# Changes to a nanobody against a YchJ family protein

The target was a YchJ family metal-binding protein from Gilvimarinus.

Target sequence: MPLTAPINCPCGSGNATADCCGPLIFEGQSAPTAERLMRSRYTAHVVQAIDYLWQTWSVSSRNRTSKEAIDDWARSCHWLGLDILACEGGGADDDTGTVTFSARYQLGQQTHHHLEKSLFRRESGHWRYIDHCG

Starting nanobody, numbered sequentially and not by an antibody scheme: QVQLVESGGGLVQPGGSLRLSCVDSRSPIILYETNWYRQAPGKERELVAALGVSGRTKYADSVKGRFTISRDNAKNTVYLQMRDLKPEDTAVYYCNLLSGQRSGYNPWGQGTQVTVSS

Here is the predicted structure of the unmutated complex.
Amino acid sequence: MPLTAPINCPCGSGNATADCCGPLIFEGQSAPTAERLMRSRYTAHVVQAIDYLWQTWSVSSRNRTSKEAIDDWARSCHWLGLDILACEGGGADDDTGTVTFSARYQLGQQTHHHLEKSLFRRESGHWRYIDHCG
Amino acid sequence: QVQLVESGGGLVQPGGSLRLSCVDSRSPIILYETNWYRQAPGKERELVAALGVSGRTKYADSVKGRFTISRDNAKNTVYLQMRDLKPEDTAVYYCNLLSGQRSGYNPWGQGTQVTVSS
Repeated sequence: MPLTAPINCPCGSGNATADCCGPLIFEGQSAPTAERLMRSRYTAHVVQAIDYLWQTWSVSSRNRTSKEAIDDWARSCHWLGLDILACEGGGADDDTGTVTFSARYQLGQQTHHHLEKSLFRRESGHWRYIDHCG
Repeated sequence: QVQLVESGGGLVQPGGSLRLSCVDSRSPIILYETNWYRQAPGKERELVAALGVSGRTKYADSVKGRFTISRDNAKNTVYLQMRDLKPEDTAVYYCNLLSGQRSGYNPWGQGTQVTVSS
């Protein structure tokens, strides 16, 4: 657990980072659900864990971006919070699921509210982010 | 969804200058890395210049010192200023956006033709 990681988990779960997203991002644990993966990917943006973001992105989808673009974007944003709004499927025994969320951030002098329904799929036993789906 | 329009191409003599523009009508371009590519007849599309969200820039070796990428956030426009143009710069030029947040669909626009007469 890096010393610079926030004590309270940025994902908004109400848990300490060390008991929430930290083990997934920094200690090699696999996310047990799509929701936990989504929360950990948000936290990875906040703490700039770029390799984690890349590794949890489906191979078939991630070729439309780059680690450099992810790093640049995550570092440029001041992250303001995450709300998980809905989950459909994506449980520990499922192979697919969606998570609808609102992520808020400031870029430059503007505040942005990013609403997305994201598709997740289990690939080789691990949850991966596929793409937005609505 | 991203909807890009390239413009500013044309016919120019060697040594001339052009400024290309890339405008997105739907999304603030500041949220994306903006890349300029070019494709000459019979060749693969190649990266020419990149402008990151932070403002970092990257250029192909063949255009360093001659091309400058920039953006005007108030106009939601990215520019490629091309100077000292050469016949080998003749191509269709495309802009494209990369998202750091999601893989999202990034369609190619129509491009804008640059022709440097010999």

All the structures and binding effects described here were computed, and none was measured.

1. The first candidate combined L98F and G100D in CDR3 and came out behind the starting design in the prediction. L98 had rested lightly against the target's R64–S66 loop and A69, while G100 had grazed target residues including W57, T65, I70 and W73. The new complex could not be modelled reliably. A carboxylate probably fitted poorly in the close, partly hydrophobic surroundings of the glycine, though the larger ring at 98 may also have mattered.

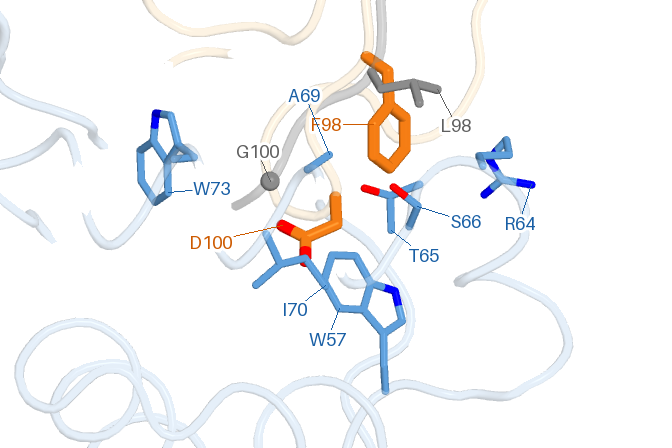
G100D and L98F are overlaid on the earlier pose, with old side chains in gray, new ones in orange and target residues, including W57, T65, A69 and W73, in blue. The close-ups each come from a single predicted structure, whose polar contacts are dashed; a bond that most other predictions lack is treated as absent in the text.

2. Predicted affinity decreased with L31S, S54R and G104E, one change in each CDR. In the starting design, L31 lay against target Y105, S54 hydrogen-bonded to target D72 through both side chain and backbone, and the G104 backbone bonded to target R64 and D131. Serine offered less hydrophobic surface than leucine, and arginine could hardly mimic a short hydroxyl. Without a dependable structure, the loss could not be assigned to any one change.

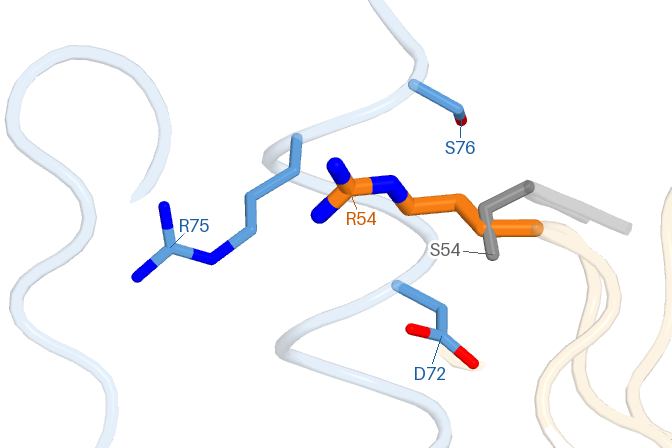
S54R is shown with target D72, R75 and S76.

3. V53N, alone in CDR2, was disfavored by the calculation. The valine had nestled against W73 on the target's helix and L107 on a strand, with its backbone bonded to target D72. Asparagine is similar in size but polar, so the likely cost was putting an amide against a hydrophobic patch, although its placement was too uncertain to confirm this.

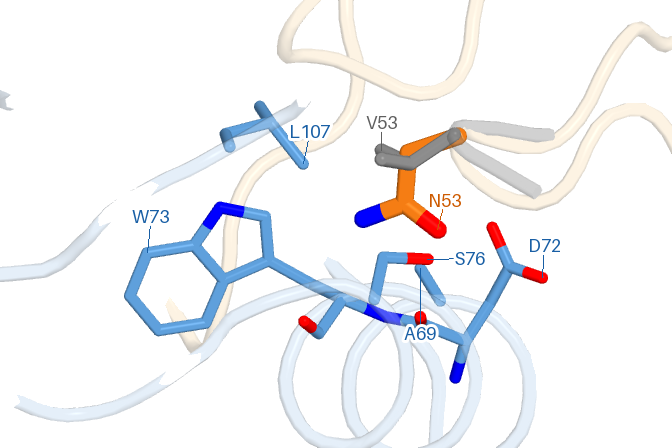
V53N is superimposed on the earlier pose beside target D72, W73 and L107.

4. With L31H, S54T and S103D, predicted affinity decreased sharply. S103 in CDR3 had sat against target W57 and S61, hydrogen-bonding to target D131 and the backbone of I130. No trustworthy arrangement emerged, but aspartate here would have put a negative charge next to that of D131. The other changes could also have disturbed the contacts of L31 with target Y105 and of S54 with target D72.

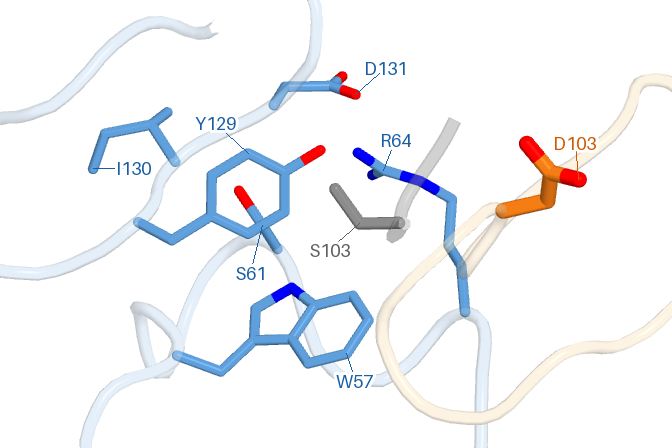
S103D is placed on the earlier pose among target W57, S61, I130 and D131.

5. A candidate carrying E33D, G52P and S103Y came out behind in the prediction. E33 in CDR1 had only brushed target A69, as G52 in CDR2 had target D72. Proline may have distorted the backbone leading into V53 and S54, which both bonded to that aspartate, and tyrosine may have been too large for the niche around S103. The model was too uncertain to distinguish these possibilities.

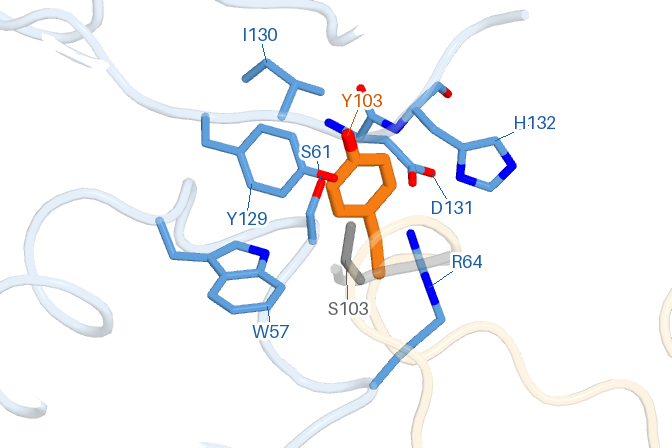
S103Y is laid onto the earlier pose near target W57, R64, Y129 and D131.

6. The calculation disfavored the CDR2 pair V53L and R56Y. R56 had formed a salt bridge with target D72, which a neutral tyrosine could not replace. Leucine kept position 53 hydrophobic but presented a longer, differently branched side chain to target W73 and L107. Either the lost charge or the altered shape could have been responsible, and no convincing binding mode was found.

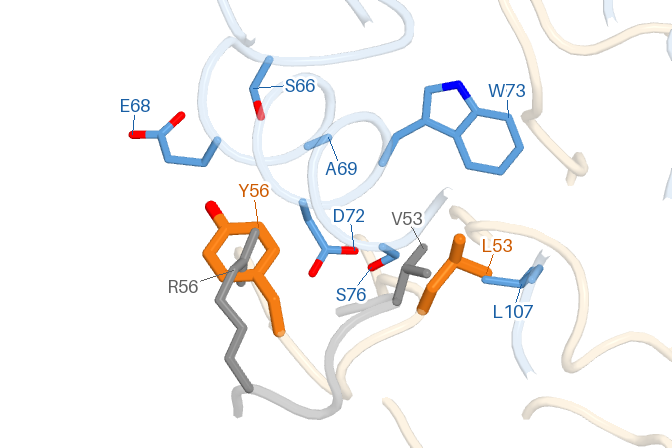
V53L and R56Y appear with target E68, D72, W73 and L107.

7. Introducing S99Q, G100E and S103R into CDR3 decreased predicted affinity. S99 had bonded to target T65 through its backbone, which glutamine could in principle still do. However, all three changes put long side chains where small residues had approached the target closely. Crowding was therefore a plausible cause, though the candidate's own contacts could not be established.

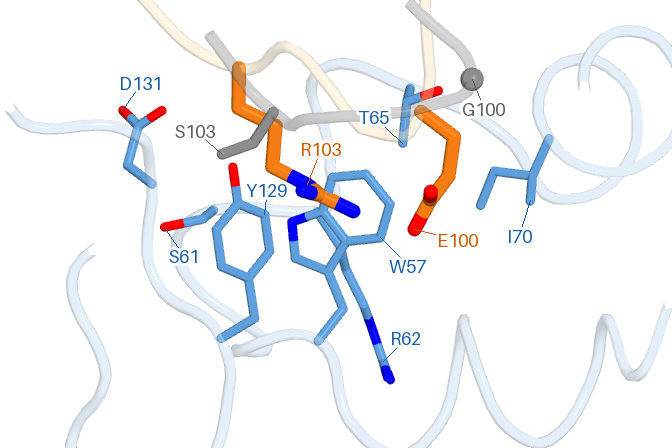
S103R and G100E are overlaid on the earlier pose with target W57, S61, T65 and D131.

8. S54R together with G100R came out far behind in the prediction. The first change removed the hydroxyl that had bonded to target D72, and the second put a long, charged side chain where glycine had skimmed target T65, A69, I70 and W73. The complex was poorly defined. The light contacts of G100 may have reflected a close backbone approach with little room for a side chain.

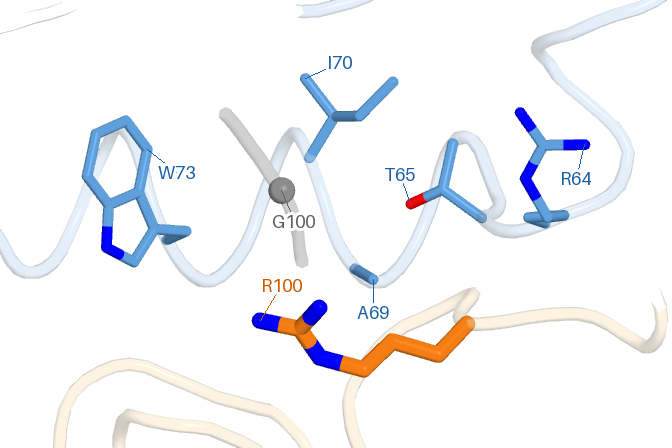
G100R is set on the earlier pose beside target T65, A69, I70 and W73.

9. The combination of L31F, Q101M and S103P was disfavored by the calculation. It enlarged the CDR1 residue touching target Y105, replaced the CDR3 glutamine lying against target W73, and removed the serine hydroxyl that had bonded to target I130 and D131. With no reliable geometry for the candidate, the contacts did not reveal which change was costly.

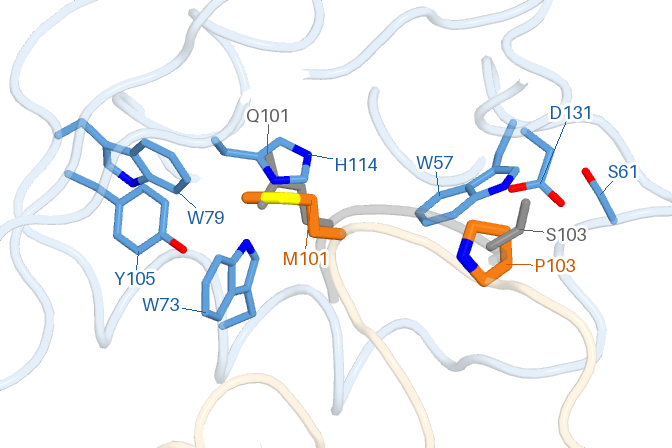
Q101M and S103P are shown with target W57, W73, H114 and D131.

10. On its own, S103I decreased predicted affinity. Isoleucine could not reproduce the serine's side-chain hydrogen bonds to target D131 and the I130 backbone, and it brought branched bulk next to target W57 and S61. The nanobody could not be placed with confidence, but the result suggested that extra hydrophobic surface was not enough at this position.

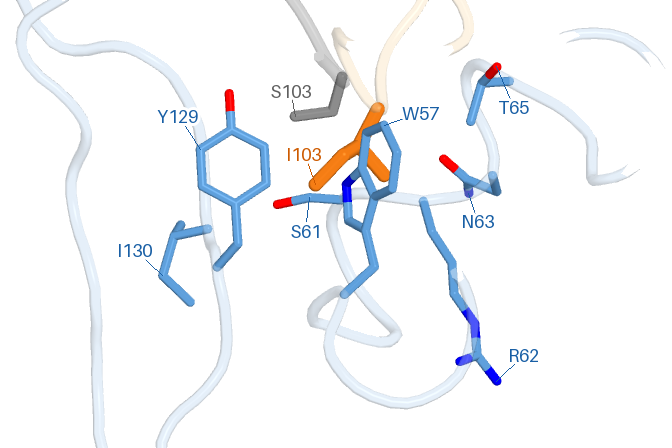
S103I is superimposed on the earlier pose among target W57, S61, Y129 and I130.

11. The single change L31P came out behind in the prediction. Proline took away the leucine's reach toward target Y105 and restricted the CDR1 backbone. Either effect might explain the loss, since the modelled complex was too doubtful to interpret. None of the changes up to this point was kept, and the starting nanobody remained the best design so far.

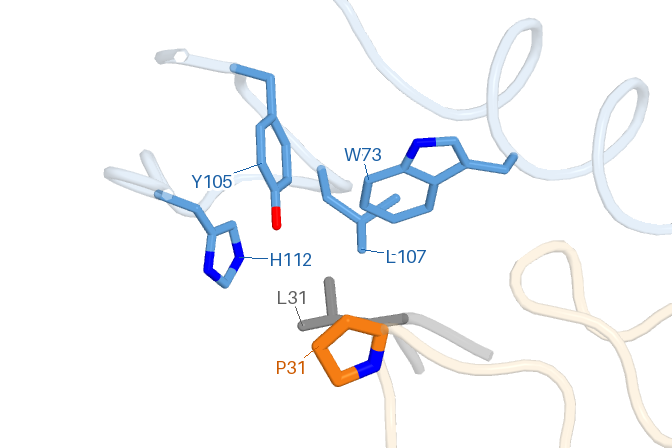
L31P appears beside target W73, Y105, L107 and H112.

12. Q101F increased predicted affinity. Whereas the glutamine had leaned only on target W73, the phenylalanine reached into an aromatic pocket formed by the target's H45, W73, W79, F101 and H114. The binder's S103 also gained a backbone hydrogen bond to target Y129. Because this change came alone, the gain belonged to it, most likely because a flat, nonpolar ring filled the pocket better than an amide. This became the best design so far.

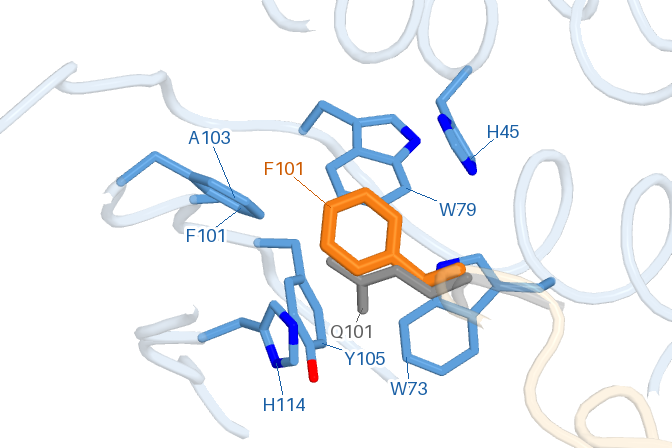
Q101F is shown among the target's H45, W73, W79, F101 and H114.

13. F101L, made in that new design, was disfavored by the calculation. Leucine still touched target H45, W73, W79 and H114 but no longer reached the target's own F101. Nearby, binder R102 lost its salt bridge to target E116 and its contact with Y129, and binder L98 came away from target A69. The smaller side chain apparently filled the pocket less well and seated the loop less securely. Phenylalanine was retained.

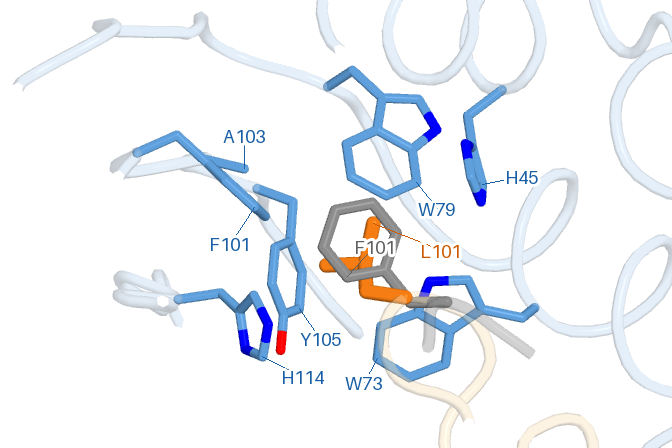
The binder's F101L is drawn with target H45, W73, W79, F101 and H114.

14. L31R with G104S came out ahead of the Q101F design in the prediction. In that design L31 had lain against target H112; the arginine instead ran along target W73 and hydrogen-bonded to Y105 and H114. S104 lost the glycine's backbone bond to target D131 and made only glancing contacts. Elsewhere, binder I30 gained contact with target L107, V53 shifted from target W73 to S76, and the S54 backbone bonded to S76, while binder L98 and R102 lost packing against target R64 and E116, respectively. The arginine's new bonds offered one explanation, but neither change was tested alone. Both were carried forward.

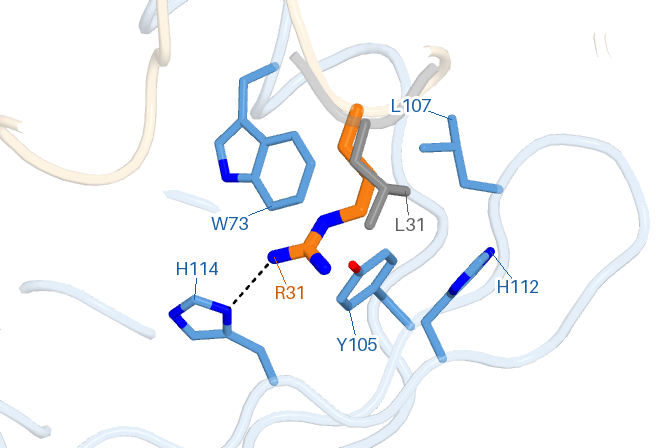
L31R is shown with target W73, Y105, H112 and H114.

15. S54N and G100R were strongly disfavored by the calculation, and neither was kept. In the best design so far, S54 bonded to target D72 and S76, and G100 passed close to target W57, T65 and the helix bearing W73. No credible complex was obtained. As in candidate 8, a large loss accompanied arginine at 100, which suggested a clash, but both candidates also replaced S54, so the effects could not be separated.

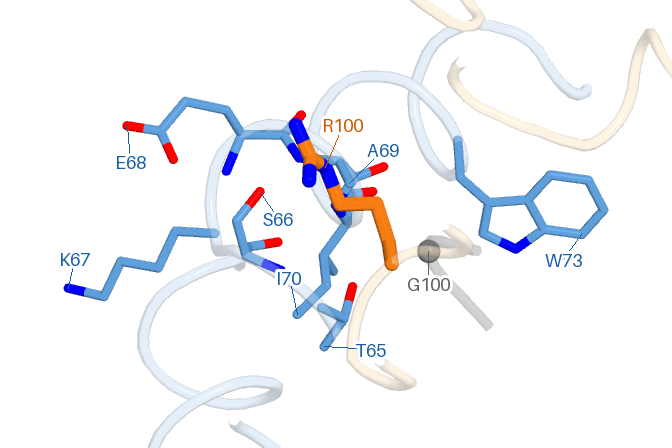
G100R is laid onto the earlier pose near target T65, A69, I70 and W73.

16. With R31L, F101R and S103P, predicted affinity increased over candidate 14, and all three changes were kept. The restored L31 touched target W73 but gave up the hydrogen bonds to target Y105 and H114. R101 preserved the phenylalanine's contacts with target W73 and H114 and supplied its own bond to target Y105. Proline lost the serine's bonds, by then to target W57, S61 and D131, but fitted against those residues as well as R64 and Y129. Binder S104 gained a backbone-to-backbone bond with target R64, and the binder's Y105 bonded to target D131. Proline may have steadied the loop in a useful shape, although its presence in the disfavored candidate 9 suggested that the accompanying residues mattered.

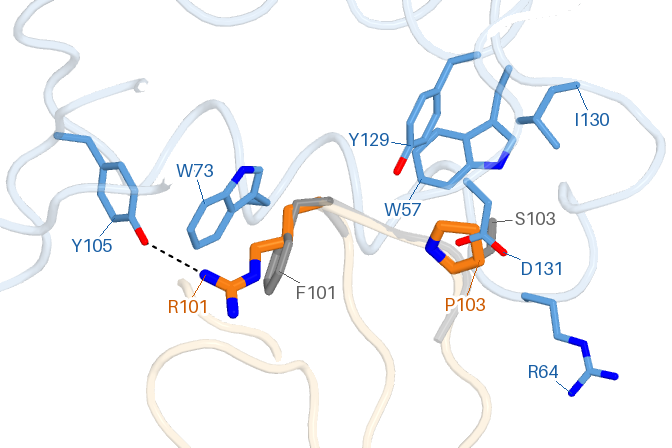
S103P and F101R appear with target W57, R64, W73, Y105, Y129 and D131.

Candidate 16 was the best design overall. It differed from the start by Q101R, S103P and G104S and came out far ahead of it in the prediction, with moderate confidence in the modelled interface.

Final sequence: QVQLVESGGGLVQPGGSLRLSCVDSRSPIILYETNWYRQAPGKERELVAALGVSGRTKYADSVKGRFTISRDNAKNTVYLQMRDLKPEDTAVYYCNLLSGRRPSYNPWGQGTQVTVSS

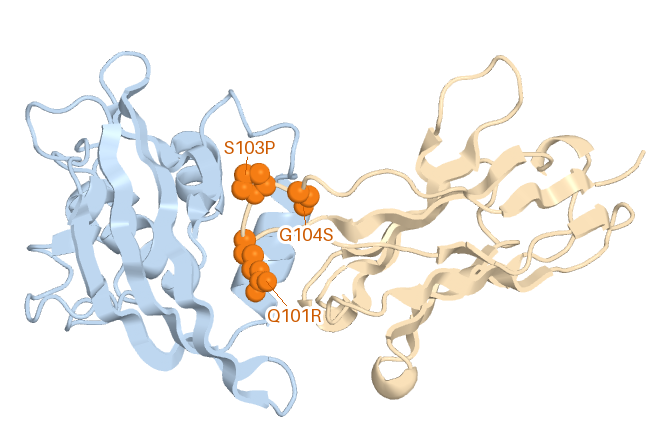
The whole final complex is shown with the target in pale blue, the binder in pale orange and the side chains that differ from the start as orange spheres.

Against this target, the predictions favored a large side chain at binder position 101, lying against target W73 and H114. Phenylalanine outperformed glutamine and leucine in direct comparisons, and arginine served in the final combination, where it also bonded to target Y105. At position 31, both leucine and arginine could cover target W73, whereas proline was disfavored.

Along the target's helix, the favored designs kept CDR2 intact: a compact hydrophobic V53 near target L107, a small hydroxyl at 54 and a positive R56 for target D72. In the final model, binder K58 also paired with target E68. In CDR3, L98 and the S99 backbone held target T65, R102 supplied a positive charge for target E116, and P103, S104 and the binder's Y105 covered the surface around target R64 and D131.

The predictions favored serine at 103, or proline in the final combination. They argued against isoleucine there and asparagine at 53, each tested alone. With less certainty, because the changes came in groups, they also argued against charged or aromatic residues at 103, replacing S54, and putting a charged side chain in place of G100.